User: The target is a SHOCT domain-containing protein from the TACK group.

Target sequence: MPYKIYFYLSQDELSNKLLKILDELIKDVRNKSKISSRDIWPASAVTNVKIFLSSVLGGREELECEIWTTLREHEEGMKRRFGLTSLPAVRIGEKIFTGLSTLEIASDLHSLLTSTANITGEQILYHLAATAQRIVEKDLKKEVEVKEISESNILKASINERVAKLDKLLKEGKIDEETYKKMKRLYEELLGKSP

Starting nanobody, numbered sequentially: QVQLVESGGGLVQAGGSLRLSCAASGRTSSLGLMGWFRQAPGKERESVAAINLGEGDTHYADSVKGRFTISRDNSKNTVYLQMNSLKPEDTAVYYCAASNSAILVPYGWYDYWGQGTQVTVSS

Predicted starting complex, target first:
Amino acid sequence: MPYKIYFYLSQDELSNKLLKILDELIKDVRNKSKISSRDIWPASAVTNVKIFLSSVLGGREELECEIWTTLREHEEGMKRRFGLTSLPAVRIGEKIFTGLSTLEIASDLHSLLTSTANITGEQILYHLAATAQRIVEKDLKKEVEVKEISESNILKASINERVAKLDKLLKEGKIDEETYKKMKRLYEELLGKSP
Amino acid sequence: QVQLVESGGGLVQAGGSLRLSCAASGRTSSLGLMGWFRQAPGKERESVAAINLGEGDTHYADSVKGRFTISRDNSKNTVYLQMNSLKPEDTAVYYCAASNSAILVPYGWYDYWGQGTQVTVSS
């Protein structure tokens, strides 16, 4: 069975940022993916990105990203159809994430797909599950201690964690030095460290 | 930054054919998607067809499948809409639109629009 991640976007600022991340992801996996799209009249579209990866069991495995976009005036219909509380949203299995978490998940997926030459579908899902678990744990802490966190600060924390993962992957021989340097430079640019 | 110019509209009898063209100019290298939309008087603008400029995937509204074909030239940011077996219900202003997005999006997400070309199908 293919592994599947769902993205649900509207026309708000956060959805626009999410779309930019997904567009870059699609560009970077174009040579190992298949894309199909259709309109869902009157106000939505859906795109399926099937990314072909290796498997630890041998052969080829699919990771599918299903990306829904909708017009602002039709957000309530989409939320009702898919059981969402707000947009944008990301669904991984039974868990639904909203708000700034959607950017973190998409950025993490992008980095995983580009940072390891032979990453398997199992490894991607394992790392995404770890990301999702960390987000859940962080949200539980926020319910006890209320604090307003800027979108930029949450993105920085997620990027720093990805840099630490790059260090570990290099140490374990799962990525080469050229890939490590390239991804580290990208993360430093996102953090504003390449003035 | 990107300009779109449609051509090829006109008056045609039911059962006839027309071919619309849309030429994109300006900063076209960032475009990921081009498409055709239409609006009949008193109705909302609706999607007709779209083409992904990277892989060439095409998309069609159910009402035009099998009758309309979207295509592009190899070397230019020009897309075509071949409209066959035209019906009076196809009468509308047809708009070319383009987006930097790599995925299909509904009409409100398209950044660049042409002026439109009238297609009228008489019975």
């Amino acid at each position: 069975m293919p592994y599947k991640i769902y993205f649900y976007l509207s026309q708000d600022e956060l959805s626009n940022k999410l779309l930019k991340i997904l567009d870059e992801l699609i560009k970077d996996v174009r040579n190992k993916s298949k894309i199909s799209s259709r309109d869902i009249w009157p106000a939505s579209a859906v795109t399926n990105v099937k990314i072909f990866l290796s498997s630890v069991l041998g052969g080829r495995e699919e990771l599918e990203c299903e990306i829904w976009t909708t017009l602002r005036e039709h957000e309530e219909g989409m939320k009702r159809r898919f059981g969402l509380t707000s947009l944008p949203a990301v669904r991984i299995g039974e868990k639904i994430f909203t708000g700034l978490s959607t950017l973190e998940i998409a950025s993490d997926l992008h980095s995983l797909l580009t940072s390891t030459a032979n990453i398997t579908g199992e490894q991607i899902l394992y790392h995404l599950a770890a990301t999702a678990q960390r987000i859940v744990e962080k949200d539980l802490k926020k319910e006890v201690e209320v604090k307003e966190i800027s979108e930029s600060n949450i993105l920085k924390a997620s990027i720093n964690e990805r840099v630490a993962k790059l260090d570990k992957l290099l140490k374990e021989g799962k990525i080469d030095e050229e890939t490590y340097k390239k991804m580290k430079r990208l993360y430093e640019e996102l953090l504003g460290k390449s003035p | 930054q990107v300009q779109l110019v449609e051509s090829g509209g006109g008056l045609v009898q039911a059962g006839g054919s027309l071919r619309l063209s849309c030429a994109a100019s300006g900063r076209t290298s960032s475009l990921g998607l081009m498409g055709w939309f239409r609006q009949a008087p008193g109705k909302e603008r609706e999607s007709v067809a779209a083409i992904n400029l990277g892989e060439g995937d095409t998309h069609y509204a159910d009402s035009v499948k099998g009758r309309f074909t979207i295509s592009r030239d190899n070397s230019k940011n020009t897309v075509y809409l071949q409209m066959n077996s035209l019906k009076p219900e196809d009468t509308a202003v047809y708009y070319c639109a383009a987006s930097n997005s790599a995925i299909l999006v509904p009409y409100g997400w398209y950044d660049y629009w042409g002026q439109g070309t009238q297609v009228t199908v008489s019975s």

All structures and outcomes here come from computer prediction, not laboratory measurement.

The first variant changes the binder's glycine 54 to serine and isoleucine 103 to threonine. Gly54 has no steady contact, while Ile103 rests against target Leu19, Ile26 and Ile67. Does the binder become less sticky?

Model: Yes, it is predicted to be far less sticky, with no reliable pose. Polar threonine probably suits that greasy patch poorly, though either edit could be responsible. The starting design remains the parent.

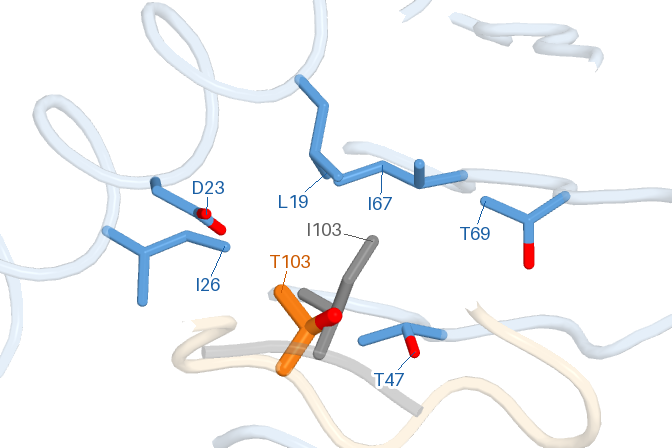
Isoleucine 103 to threonine, overlaid on the parent's pose near target Leu19, Ile26 and Ile67, with the old side chain gray, the new orange and the target blue. Here and below, any dashes link polar atoms that lie close in one sampled model; a bond that most other predictions lack is treated as absent in the text.

User: Would you expect alanine 102 to serine to destabilise the complex? Ala102's backbone hydrogen-bonds to target Asp23.

Model: No, the complex is likely stabilised. Serine keeps that bond and adds its hydroxyl as a donor to Asp23, which probably explains the gain. Binder His59 also picks up target Arg38 and Asp39. This becomes the parent.

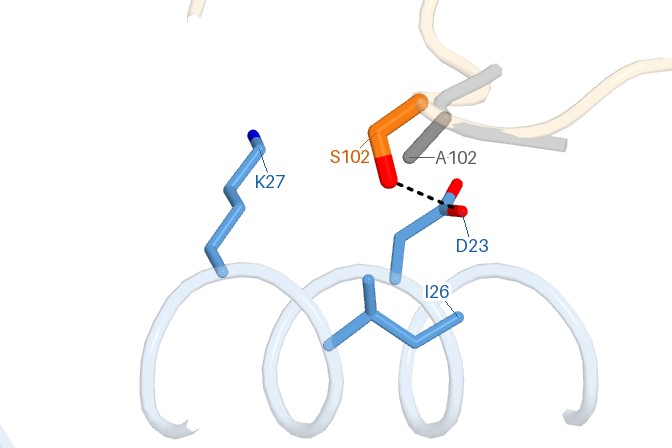
Alanine 102 to serine, beside target Asp23, Ile26 and Lys27.

User: Is the interaction reinforced by serine 102 to aspartate with leucine 104 to isoleucine? Ser102 bonds to target Asp23, and Leu104 lies against target Ser37, Arg38 and Thr47.

Model: No, it is likely badly undermined, and no dependable pose emerges. Aspartate may repel Asp23, and isoleucine's branch near the backbone may fit poorly. Neither edit is kept.

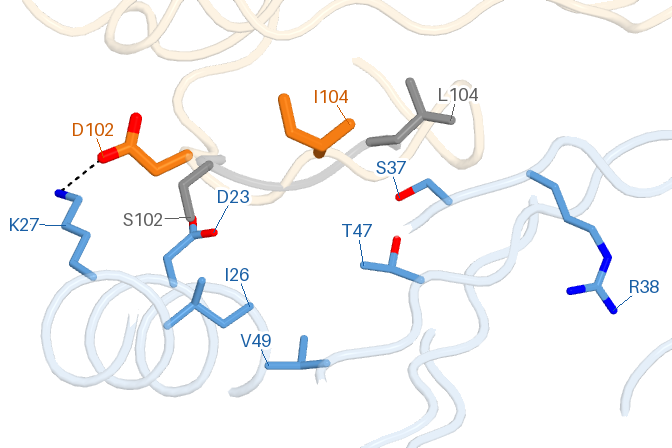
Serine 102 to aspartate and leucine 104 to isoleucine, near target Asp23, Arg38 and Thr47.

User: Assess whether glutamate 55 to leucine with glycine 108 to glutamine damages binding. Glu55 touches target Arg30, and Gly108's backbone bonds to target Gln11.

Model: It does; predicted binding suffers greatly and the pose is uncertain. The CDR3 loop may need glycine's small size or flexibility, but the edits cannot be separated. The parent stays.

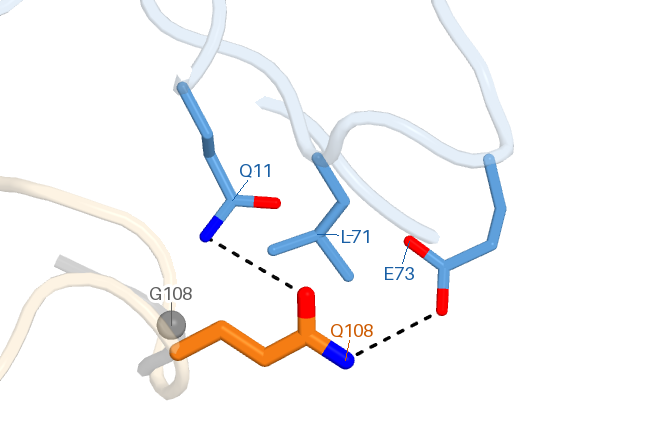
Glycine 108 to glutamine, near target Gln11, Leu71 and Glu73.

User: Is the effect of leucine 104 to phenylalanine with proline 106 to isoleucine positive, negative or null? Leu104 sits by target Ser37, Arg38 and Thr47, and Pro106 nestles against target Ala45 to Thr47 and Thr69 to Leu71.

Model: Strongly negative for predicted affinity, with no trustworthy pose. Both replacements are hydrophobic, so shape, or losing proline's rigidity, is the likelier problem. Both are dropped.

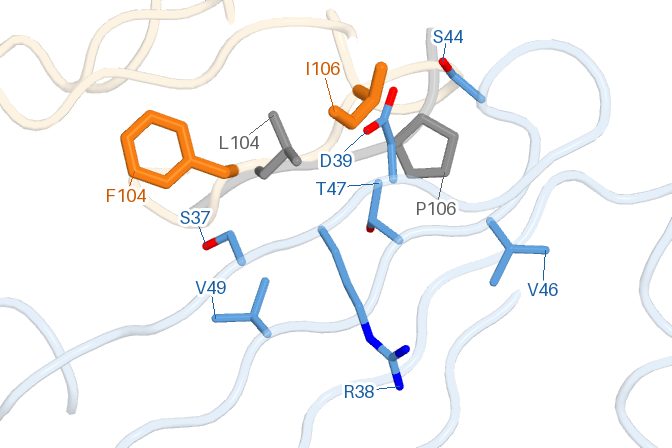
Leucine 104 to phenylalanine and proline 106 to isoleucine, overlaid on the parent's pose near target Arg38, Val46 and Thr47.

User: Does leucine 104 to glutamate with tryptophan 109 to histidine make a better binder? Leu104 has those same neighbours, and Trp109 covers target Leu9 to Gln11, Ser15, Leu19 and Thr69 and bonds to Thr70's backbone.

Model: No, a far worse one by prediction, without a convincing pose. Glutamate brings charge into a packed site, and histidine probably covers less surface. The parent stands.

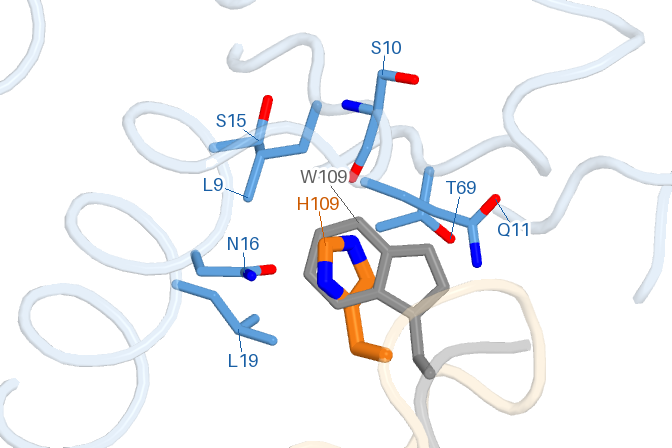
Tryptophan 109 to histidine, near target Leu9, Gln11 and Leu19.

User: With serine 102 to leucine and tyrosine 107 to lysine, is the binder less sticky? Ser102 bonds to target Asp23, and Tyr107 leans on target Leu71.

Model: Yes, much less sticky in the prediction. Leu102 touches target Asp23 and Lys27 but bonds only through its backbone. Lys107 still meets Leu71 and gains a backbone bond to target Ser44. Losing the hydroxyl or the ring may outweigh these additions, so neither is kept.

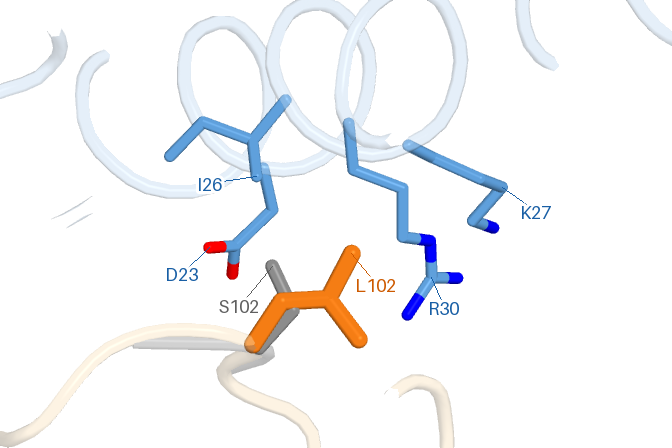
Serine 102 to leucine, near target Asp23 and Lys27.

User: Would glutamate 55 to lysine with isoleucine 103 to leucine destabilise the complex? Glu55 touches target Arg30, and Ile103 contacts target Leu19, Ile26, Val49 and Ile67.

Model: Yes, likely severely. Lys55 bonds to the backbone of target Arg30 and Ser33, but binder Asp57 loses its salt bridge to Arg30, and Leu103 misses Val49. Positive charge near arginine or a poorer hydrophobic fit could be the cause. The parent is unchanged.

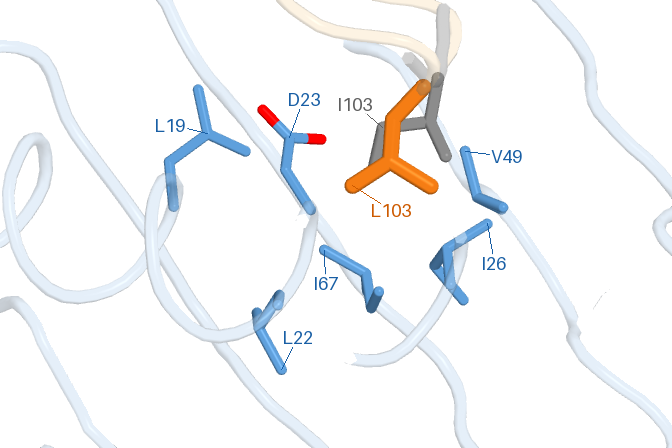
Isoleucine 103 to leucine, among target Leu19, Ile26, Val49 and Ile67.

User: Is the interaction reinforced by leucine 104 to glutamate alone? Leu104 packs against target Ser37, Arg38 and Thr47, with a backbone bond to Thr47.

Model: No, likely greatly undermined. Glu104 lies near the similarly charged target Asp39, the pose shifts, and binder Asp57, His59 and Ser102 lose polar bonds. Repulsion probably adds to the loss of leucine's fit. The edit is discarded.

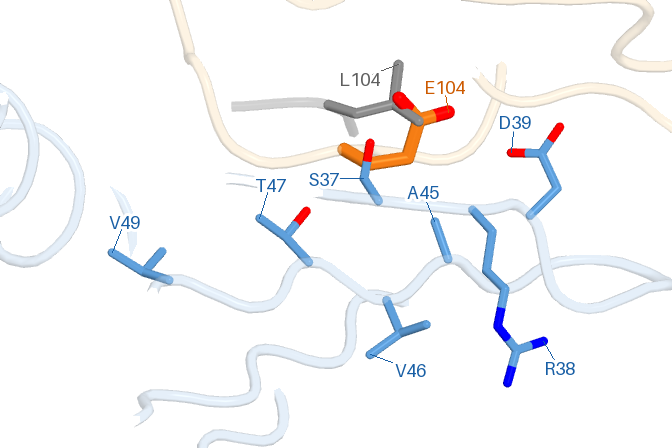
Leucine 104 to glutamate, near target Ser37, Asp39 and Thr47.

User: Assess whether aspartate 57 to asparagine damages binding. Asp57 forms a salt bridge with target Arg30.

Model: It does; predicted binding suffers. Asn57 only grazes target Ile35, and the side-chain bonds from binder His59 and Ser102 disappear. Asparagine is similar in size but neutral, so the charge seems to matter. Asp57 stays.

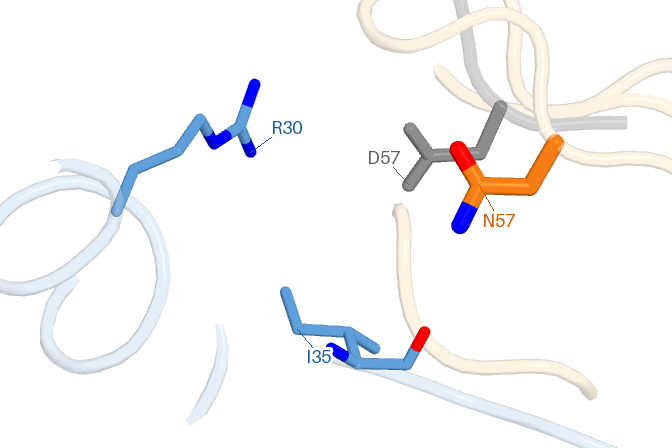
Aspartate 57 to asparagine, near target Arg30 and Ile35.

User: How do serine 102 to arginine and proline 106 to serine affect affinity? Ser102 bonds to target Asp23, and Pro106 sits between the target's Ala45 and Thr69 stretches.

Model: The predicted effect is strongly negative. Arg102 touches target Lys27 and forms no salt bridge with Asp23. Ser106 reaches target Ala43 and Ser44 but gives up proline's broad packing, a plausible cost. Neither carries forward.

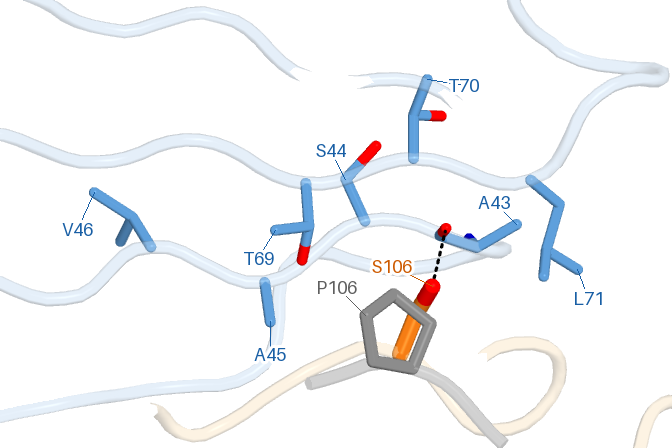
Proline 106 to serine, near target Ala43, Ser44 and Leu71.

User: Do serine 101 to threonine and tryptophan 109 to tyrosine make a better binder? Ser101 just brushes target Leu19 and Asp23, while Trp109 spans target Leu9 to Gln11, Ser15, Leu19, Thr69 and Thr70.

Model: Yes, they are predicted to. Thr101 packs against Leu19. Tyr109 bonds to the backbone of Ser10 as well as Thr70, and contacts Gln11, Leu19, Thr69 and Leu71. The extra methyl, the hydroxyl or both may help. This is the new parent.

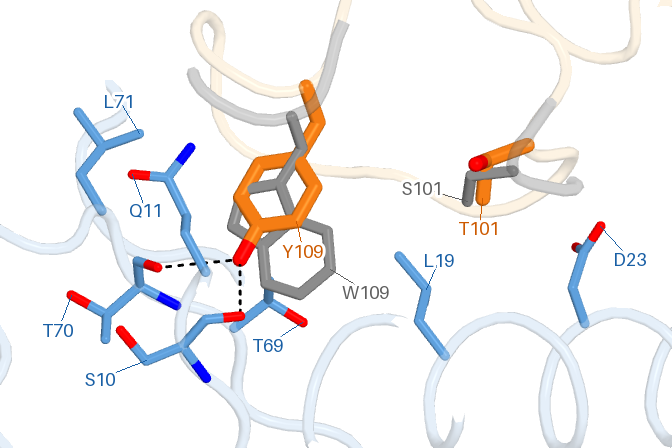
Serine 101 to threonine and tryptophan 109 to tyrosine, near target Ser10, Leu19 and Thr70.

User: With glutamate 55 to phenylalanine, is the binder less sticky? Glu55 rests on target Arg30.

Model: No, it is predicted to be about equally sticky. Phe55 rests on Arg30 too, suggesting that this contact needs no negative charge. The parent stays.

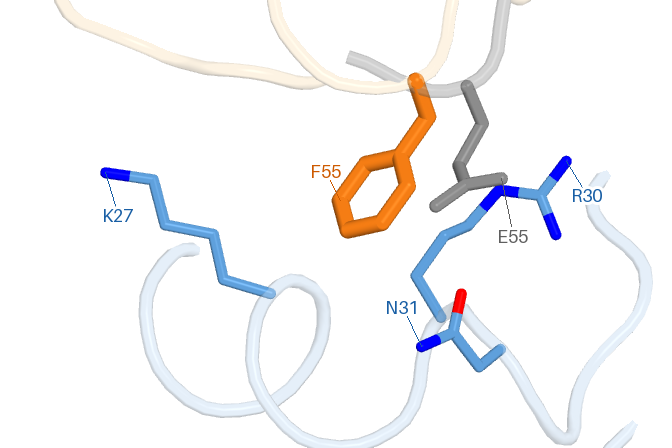
Glutamate 55 to phenylalanine, near target Lys27, Arg30 and Asn31.

User: Would serine 102 to alanine with tyrosine 109 to tryptophan destabilise the complex? Ser102 bonds to target Asp23, and Tyr109 to the backbone of target Ser10 and Thr70.

Model: Yes, it is likely destabilised. The side-chain bond from position 102 and the bond to Ser10 both go, although binder Thr101 now bonds to Asp23. One or both lost hydroxyls probably matter, and the parent keeps them.

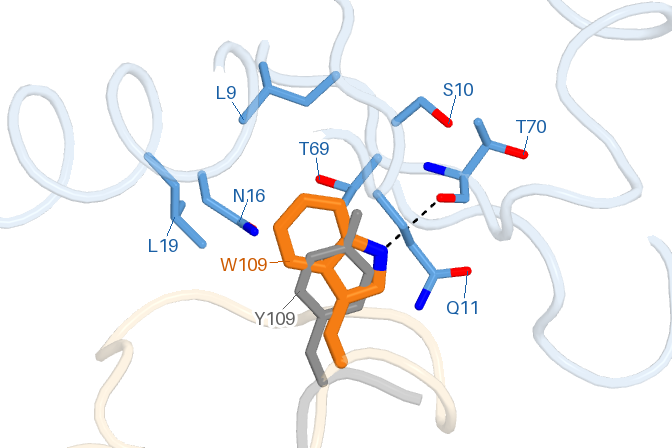
Tyrosine 109 to tryptophan, near target Ser10, Leu19 and Thr70.

User: Is the interaction reinforced by glutamate 55 to phenylalanine with asparagine 100 to glutamine? Glu55 contacts target Arg30, and Asn100 scarcely reaches target Asp23.

Model: Yes, likely reinforced, and both edits are kept. Phe55 now lies against target Lys27 as well as Arg30, while Gln100 still only skims Asp23. Phenylalanine alone made no clear difference, so glutamine or the pairing seems responsible, though the contacts do not show how.

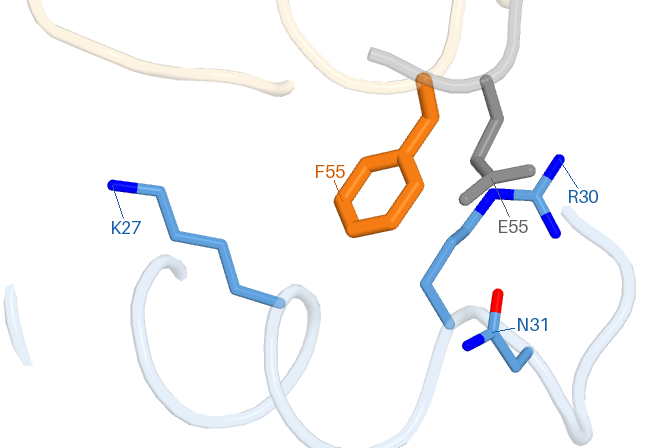
Glutamate 55 to phenylalanine, beside target Lys27 and Arg30.

User: Which design is best overall, and what does this target want?

Model: That last variant, predicted to bind far better than the start and with a confident interface. It carries Phe55, Gln100, Thr101, Ser102 and Tyr109.

Final sequence: QVQLVESGGGLVQAGGSLRLSCAASGRTSSLGLMGWFRQAPGKERESVAAINLGFGDTHYADSVKGRFTISRDNSKNTVYLQMNSLKPEDTAVYYCAASQTSILVPYGYYDYWGQGTQVTVSS

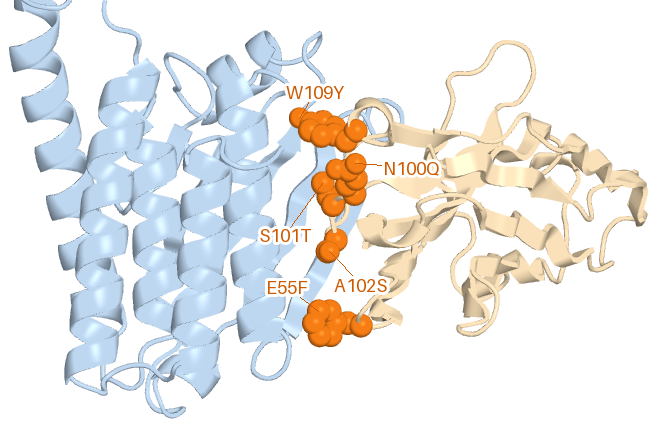
The final complex, target pale blue and binder pale orange, with side chains that differ from the start as orange spheres.

The predictions favor a closely fitted hydrophobic CDR3: Ile103 on the target's Leu19 and Ile26 patch, Leu104 by target Arg38 and Thr47, and Pro106 and Tyr107 against target Leu71. Around this core they favor a small hydrogen-bond donor at 102 for target Asp23, a negative charge at 57 for target Arg30, and Tyr109 bonding to the target backbone, paired with Thr101. Binder Ser47 and His59 bond to target Asp39, and position 55 accepts an aromatic ring.

They argue against negative charge at 104 and against neutralising 57. Bulky or charged residues at 102, and replacing 103, 106, 107 or Gly108, also look risky, although that evidence comes only from paired edits.